Substitutions in a nanobody against an Nlp family regulator

The starting design is a nanobody that sits with all three CDR loops against a largely helical face of its target, an Nlp family transcriptional regulator from Rhodobacterales. All structures and binding changes here are computed, not measured in the lab.

Target: MSVDLQRHELIKFRLRSGGSSFAQVARTEGVLPSSVTVVSQGYRRSHRIQAAIARALGTTAQELFPERYPAKEDDMQK

Starting design: QLQLVESGGGLVQAGGSMRLSCAASGFEFILKMGWHRQAPGKQRELVAKISFRLIYYDDSVKGRFTISRDNTKNTVYLQMNSLKVEDTAVYYCAAKVLNGRRTETYWGQGTQVTVSS

Folding the sequences together gives this model.
């Protein structure tokens, strides 16, 4: 289990700074706000919700939640 | 005001240890941080990186180098043990960050590590 509450709070702050929120992500995806929160925190995994959060931030689910995906090539080498 | 500041480099005897630090300031959201190195006449290569809780090491440094991050200070460290002459290089800190709705990569100026036999 990979709970990361510090990253969760950074995501929350960044979404709000950009005019969004976990509630807005939930509305867009047709899921409960609590589902988005627990996925952000790491108590649940959902690619759909992880991708939605990442899209709202302008990145990918693999970059934002790398521990939740199989190992792959390192983008930082570029 | 966005910057990466490396410290801790210098001269050390083979078999010795050294700790590099990289302090990141002005960044709101860092996706990953890491260390690259460039030896004379060689291309810059990835040494280690940390992406939240996922850590990667180049095979040449596994078991000898440890990367860690202090999120309260936005600082990444590279503990280098059992140093070899082949580890001699300029070490660069790098950070991939969210800036606006874009990802960007920032580099430090580099710190020289010299390992004498």
């Amino acid at each position: 289990m990979s709970v990361d509450l510090q990253r969760h709070e950074l995501i929350k702050f960044r979404l709000r700074s950009g005019g969004s929120s976990f509630a807005q992500v939930a509305r867009t995806e047709g899921v409960l706000p609590s589902s988005v929160t627990v996925v952000s925190q790491g108590y649940r995994r959902s690619h759909r919700i992880q991708a939605a959060i990442a899209r709202a931030l302008g990145t990918t689910a693999q970059e934002l939640f790398p521990e939740r995906y199989p190992a792959k090539e390192d983008d930082m080498q570029k | 005001q966005l910057q990466l500041v490396e410290s801790g480099g210098g001269l050390v005897q083979a078999g010795g240890s050294m700790r590099l630090s990289c302090a990141a300031s002005g960044f709101e959201f860092i996706l990953k941080m890491g260390w690259h190195r460039q030896a004379p006449g060689k291309q810059r290569e990835l040494v280690a990186k940390i992406s939240f809780r996922l850590i990667y090491y180049d095979d040449s440094v596994k078991g000898r180098f440890t990367i860690s991050r202090d999120n309260t200070k936005n600082t990444v460290y590279l503990q280098m043990n059992s140093l070899k002459v082949e580890d001699t290089a300029v070490y660069y800190c790098a950070a991939k960050v969210l800036n606006g709705r874009r990802t960007e990569t920032y580099w430090g100026q580099g710190t020289q590590v010299t390992v004498s036999s």

Numbering is sequential along each chain, and every substitution is in the nanobody. In CDR1, Glu28 forms a salt bridge with target Arg14, and Phe29 nestles among target Leu10, Ile11, Arg14 and Leu64. In CDR2, Phe52 rests against target Arg7, Leu64 and Pro66. Lys32 in CDR1 and Lys96 in CDR3 both pair with target Glu63. Each mutant is compared with the baseline, the best design so far.

Problem: What happens with Lys96 to Arg and Arg101 to Phe, both in CDR3?

Solution: The pair is predicted to be neutral, so the baseline stays. Arg96 preserves the salt bridge to target Glu63. Phe101 gives up hydrogen bonds to the backbone of target Arg55 and Ala56, while binder Thr103 gains contact with target Thr59.

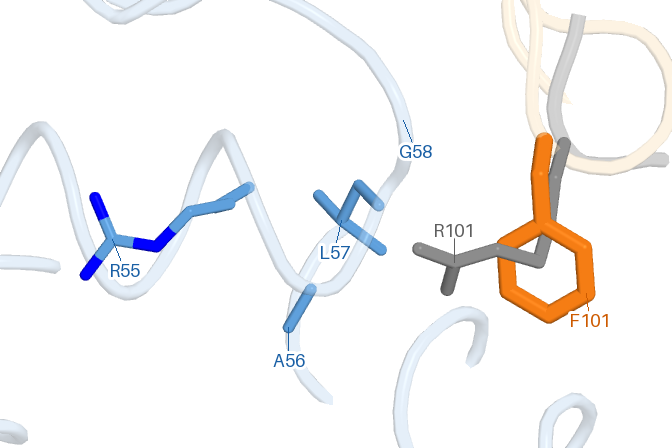
Arg101 to Phe near target Arg55 through Gly58, with the old side chain gray, the new one orange and target residues blue. Only one of the repeated predictions is pictured each time, with dashes for its possible hydrogen bonds; the text follows the consensus of the predictions, so the two can differ.

Problem: How do Glu28 to Leu in CDR1 and Arg53 to Trp in CDR2 fare?

Solution: Predicted affinity decreases. Leu28 cannot form the salt bridge to target Arg14. Trp53 exchanges contacts with target Ser2 and Val3 for others with Asp4 and Glu67. The lost charge pair is a plausible cause, though the substitutions are not separated.

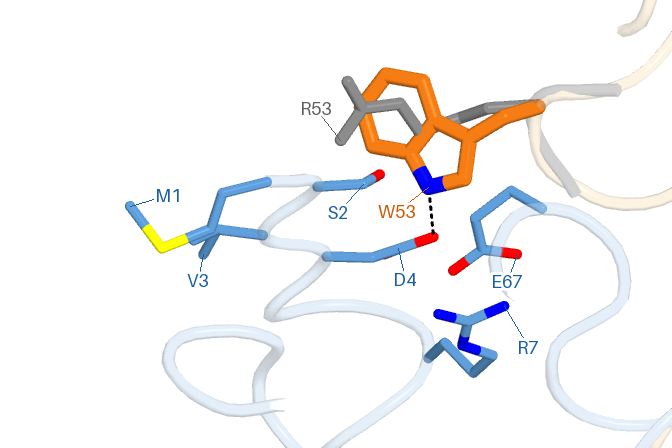
Arg53 to Trp near target Ser2, Val3, Asp4 and Glu67.

Problem: What about Arg53 to Leu, with Thr105 to Arg in CDR3?

Solution: This mutant is predicted to bind more tightly and becomes the baseline. Leu53 loses the hydrogen bond to target Val3 but lies against Ser2, Asp4 and Glu67. Arg105 just reaches target Gln77, where threonine had no steady partner, and binder Leu31 leaves target Leu64. Either substitution could supply the gain.

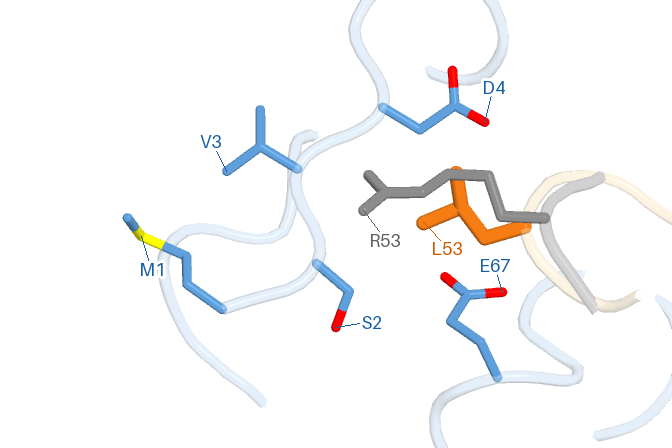
Arg53 to Leu near target Ser2, Val3, Asp4 and Glu67.

Problem: What follows from Phe29 to Val and Leu53 to Phe?

Solution: Predicted affinity decreases sharply, and the nanobody cannot be placed reliably. Valine may be too small to cover the hydrophobic patch around target Leu10, Ile11 and Leu64, and a ring at position 53 may also fit poorly.

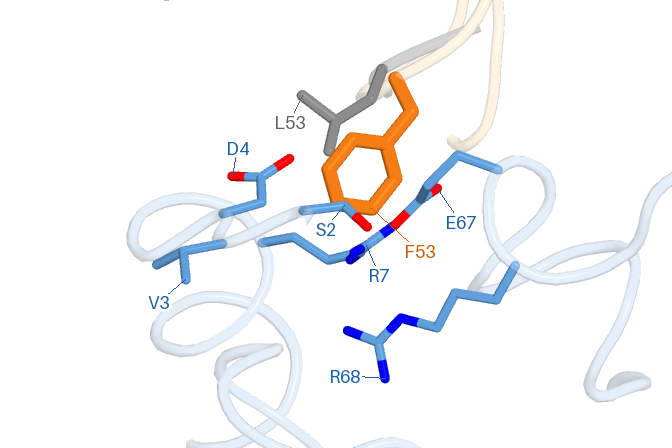
Leu53 to Phe, laid onto the baseline pose near target Ser2, Asp4 and Glu67.

Problem: How do Leu54 to Gly in CDR2 and Arg101 to Lys affect binding?

Solution: They are predicted to weaken it greatly, leaving no dependable model of the complex. Glycine removes the side chain that touched target Pro66 and may loosen the loop. Lysine may not reproduce arginine's hydrogen bonds to the target backbone.

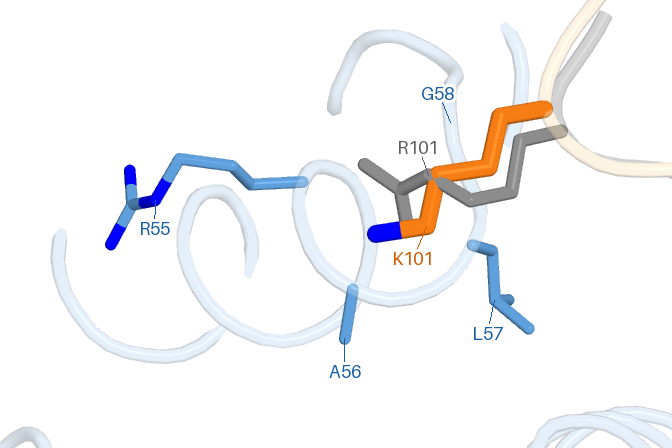
Arg101 to Lys near target Arg55 through Gly58.

Problem: What does Leu54 to Val do?

Solution: It is predicted to strengthen binding and joins the baseline. Valine keeps the contact with target Pro66 and adds Glu67. Its compact, branched side chain probably fits this surface more snugly.

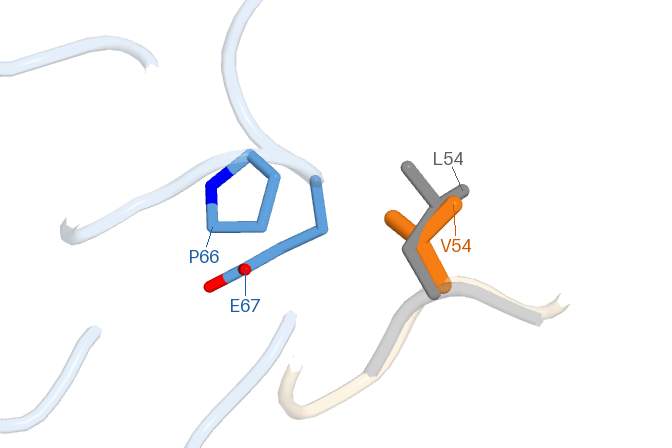
Leu54 to Val beside target Pro66 and Glu67.

Problem: What comes of Glu28 to Val with Val54 to Lys?

Solution: The mutant is predicted to bind far more weakly. Val28 loses the salt bridge to target Arg14, and Lys54 touches target Pro66 but no longer Glu67. Binder Phe52 and Lys96 also lose packing against target Pro66 and Glu63 respectively, suggesting a wider disturbance.

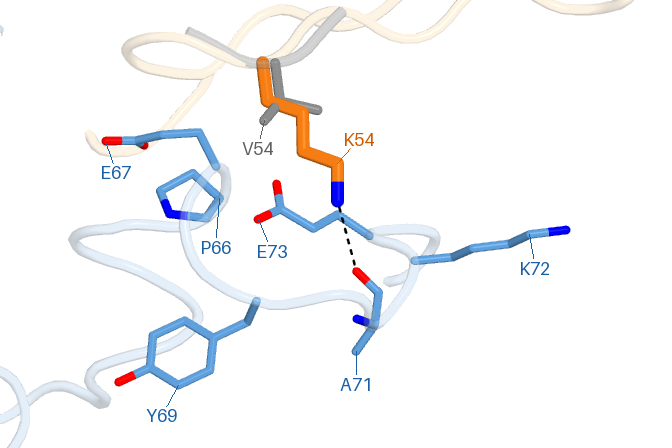
Val54 to Lys near target Pro66, Glu67 and Tyr69.

Problem: What is the effect of Phe52 to Trp?

Solution: It is predicted to be deleterious. Tryptophan retains target Arg7 and Pro66 and reaches Leu10, but trades packing against Leu64 for a hydrogen bond to its backbone. That bond apparently does not make up for the fit of the smaller ring.

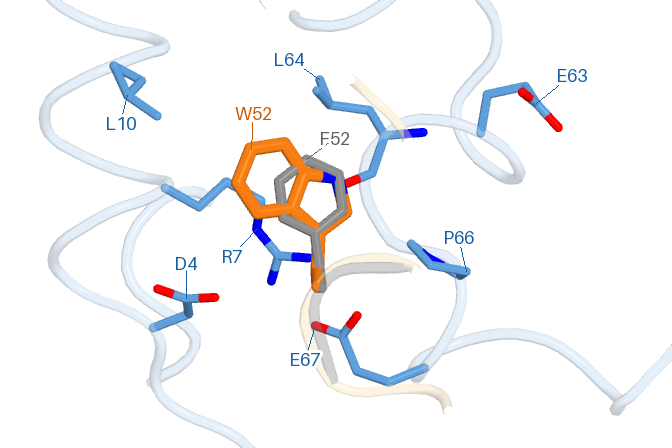
Phe52 to Trp among target Arg7, Leu10, Leu64 and Pro66.

Problem: How does Arg101 to Tyr fare?

Solution: Predicted affinity is about the same, and arginine stays. Tyrosine bonds to the target backbone at Gly18 instead of Arg55 and Ala56, and binder Leu98 gains contact with target Leu57. A positive charge seems unnecessary here.

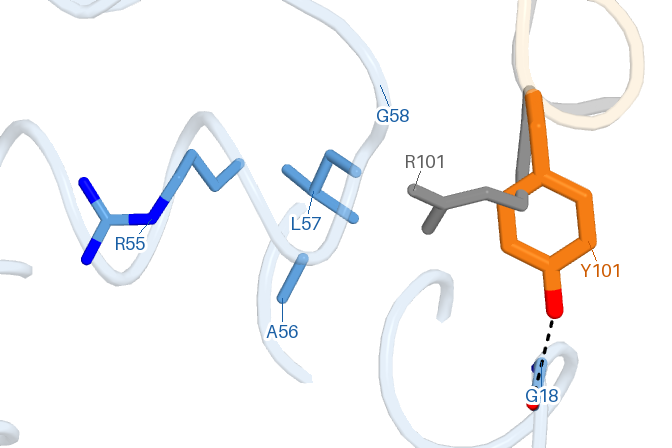
Arg101 to Tyr near target Gly18, Arg55 and Ala56.

Problem: And Arg101 to Asp?

Solution: Predicted affinity decreases steeply, with no trustworthy placement of the nanobody. Aspartate cannot donate the hydrogen bonds that arginine and tyrosine can, and its negative charge may be unwelcome near the target's backbone carbonyls.

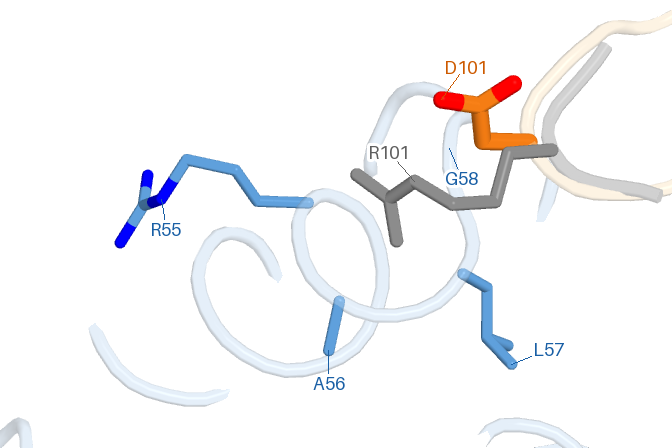
Arg101 to Asp, laid onto the baseline pose near target Arg55 through Gly58.

Problem: What happens with Gly100 to Ala in CDR3?

Solution: It is predicted to be neutral and is not kept. The backbone hydrogen bond to target Arg14 gives way to a light touch, perhaps offset by binder Leu98 meeting target Leu57.

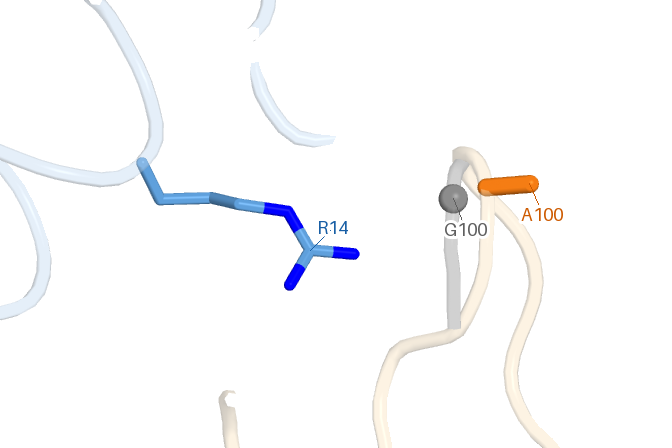
Gly100 to Ala beside target Arg14.

Problem: What does Glu28 to Lys do?

Solution: It is predicted to weaken binding severely, and the modelled complex becomes uncertain. A positive charge replaces the partner of target Arg14, probably turning attraction into repulsion. This agrees with the losses in the mutants carrying Leu28 and Val28.

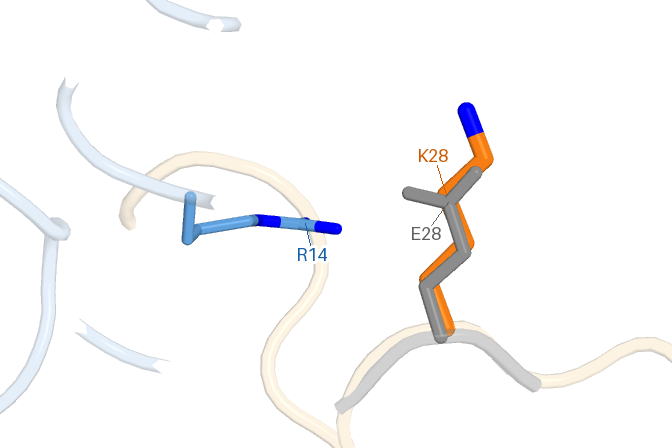
Glu28 to Lys, laid onto the baseline pose beside target Arg14.

Problem: What about Leu53 to Lys with Gly100 to Trp?

Solution: Predicted affinity hardly changes, so the baseline holds. Lys53 swaps packing against target Ser2 and Glu67 for a hydrogen bond to the Val3 backbone. Trp100 loses the bond to target Arg14 but rests on Gly18, and binder Leu98 picks up target Leu57. These exchanges may cancel.

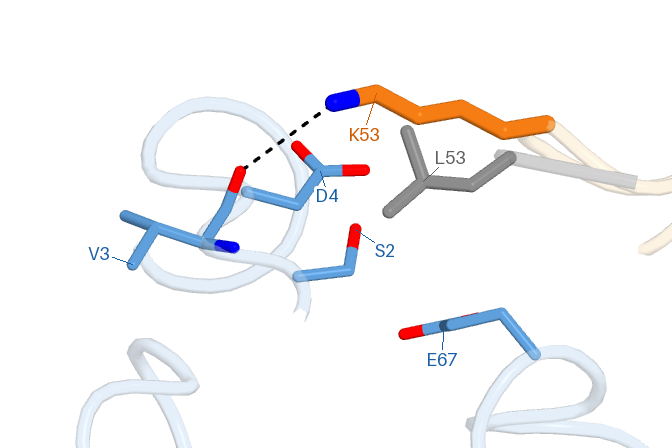
Leu53 to Lys near target Ser2, Val3, Asp4 and Glu67.

Problem: How do Leu98 to Tyr and Gly100 to Asn, both in CDR3, fare?

Solution: Together they are predicted to be strongly deleterious, and no convincing bound arrangement emerges. Leu98 lay against target Thr59, and both positions made backbone hydrogen bonds to target Arg14. Tyrosine may crowd this spot, but a role for asparagine cannot be excluded.

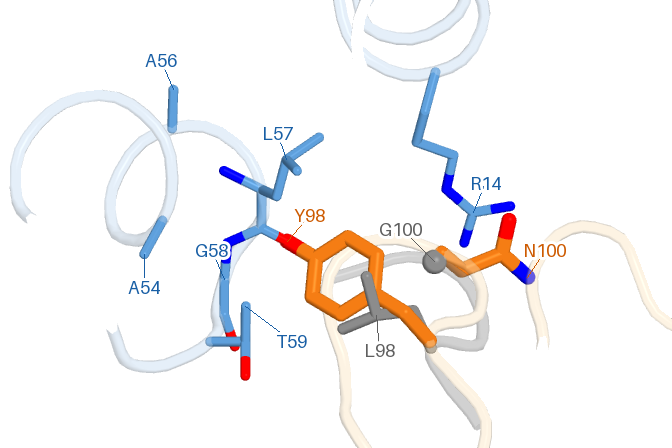
Leu98 to Tyr and Gly100 to Asn, laid onto the baseline pose near target Arg14, Leu57 and Thr59.

Problem: What follows from Lys32 to Tyr with Lys96 to Arg?

Solution: This mutant is predicted to bind much more weakly. Arg96 still pairs with target Glu63, but Tyr32 gives up its salt bridge there and lies against target Met76. Binder Phe52 shifts from target Leu64 and Pro66 toward Leu10. Since Arg96 appeared in a neutral pair earlier, Tyr32 is the likelier cause.

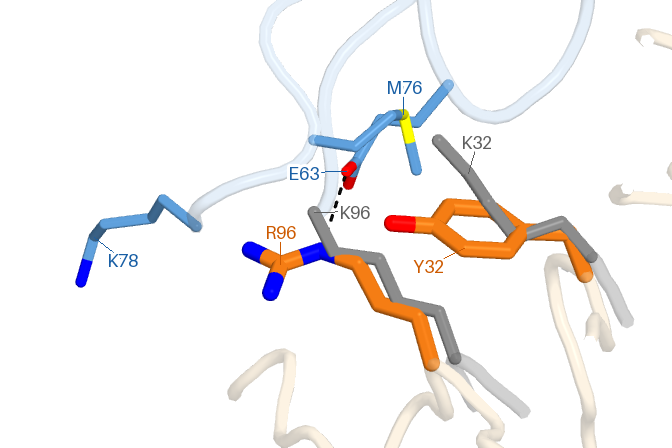
Lys32 to Tyr and Lys96 to Arg near target Glu63, Met76 and Lys78.

Problem: What comes of Phe29 to Asp and Phe52 to Gly?

Solution: Predicted affinity decreases greatly, and the nanobody's position is unresolved. Both rings that met target Leu64 are gone, presumably leaving a charge facing a hydrophobic patch and a gap beside it.

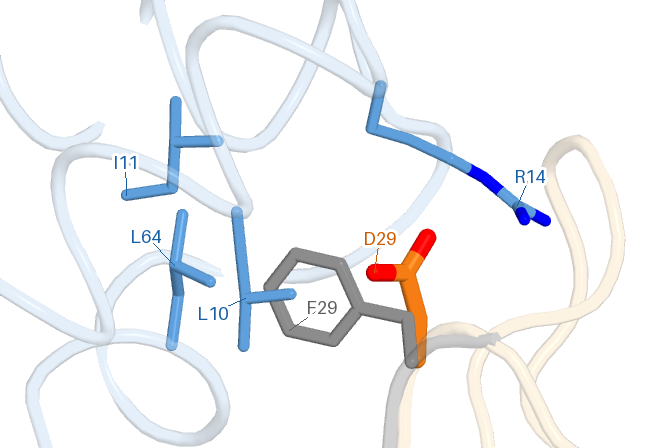
Phe29 to Asp, laid onto the baseline pose among target Leu10, Ile11, Arg14 and Leu64.

Problem: What happens with Ser51 to Gln in CDR2 and Gly100 to Pro?

Solution: Predicted affinity increases, and both enter the baseline. Where serine only grazed target Pro66, the longer glutamine packs against it and bonds to the Glu63 backbone. Pro100 loses the hydrogen bond to target Arg14, though its ring may stiffen the loop. Binder Lys32, Asn71 and Leu98 gain contacts with target Lys78, Gln6 and Leu57 respectively, while binder Arg101 loses its bond to target Ala56. Neither substitution can be credited alone.

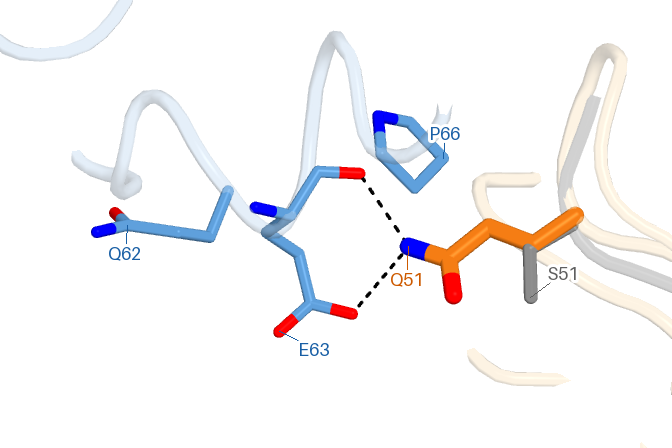
Ser51 to Gln near target Gln62, Glu63 and Pro66.

The best design carries Ser51 to Gln, Arg53 to Leu, Leu54 to Val, Gly100 to Pro and Thr105 to Arg. It is predicted to bind far more tightly than the starting design, with a confidently modelled interface.

Final design: QLQLVESGGGLVQAGGSMRLSCAASGFEFILKMGWHRQAPGKQRELVAKIQFLVIYYDDSVKGRFTISRDNTKNTVYLQMNSLKVEDTAVYYCAAKVLNPRRTERYWGQGTQVTVSS

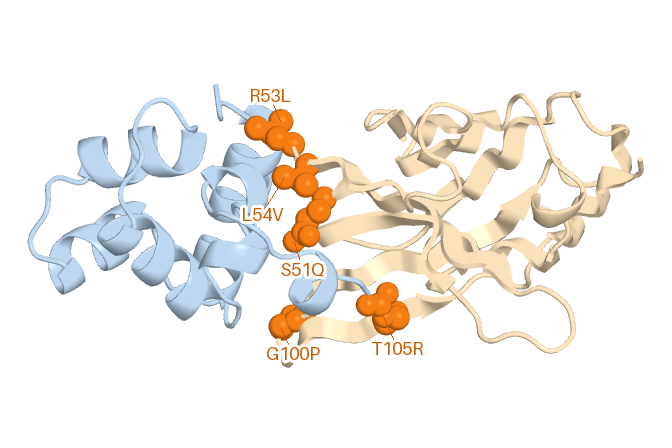
The final complex, with the target pale blue, the nanobody pale orange and the substituted side chains as orange spheres.

The predictions favor a binder with two phenylalanines, Phe29 and Phe52, on the surface around target Leu64, flanked by complementary charges: Glu28 for target Arg14 and a basic residue at 96 for target Glu63. They also favor retaining Lys32, which ends up against target Lys78, and Leu98, against target Leu57 and Thr59. Compact, hydrophobic Val54 suits target Pro66 and Glu67. Gln51 with Pro100, and Leu53 with Arg105, are supported only as pairs.

Binder positions 100 and 101 tolerate several side chains, but the predictions disfavor aspartate at 101, as they do lysine at 28 and tryptophan at 52. With less certainty, since they rest on paired substitutions, they also argue against removing the two rings, neutralizing 28 or 32, putting glycine or lysine at 54, or placing an aromatic residue at 53 or 98.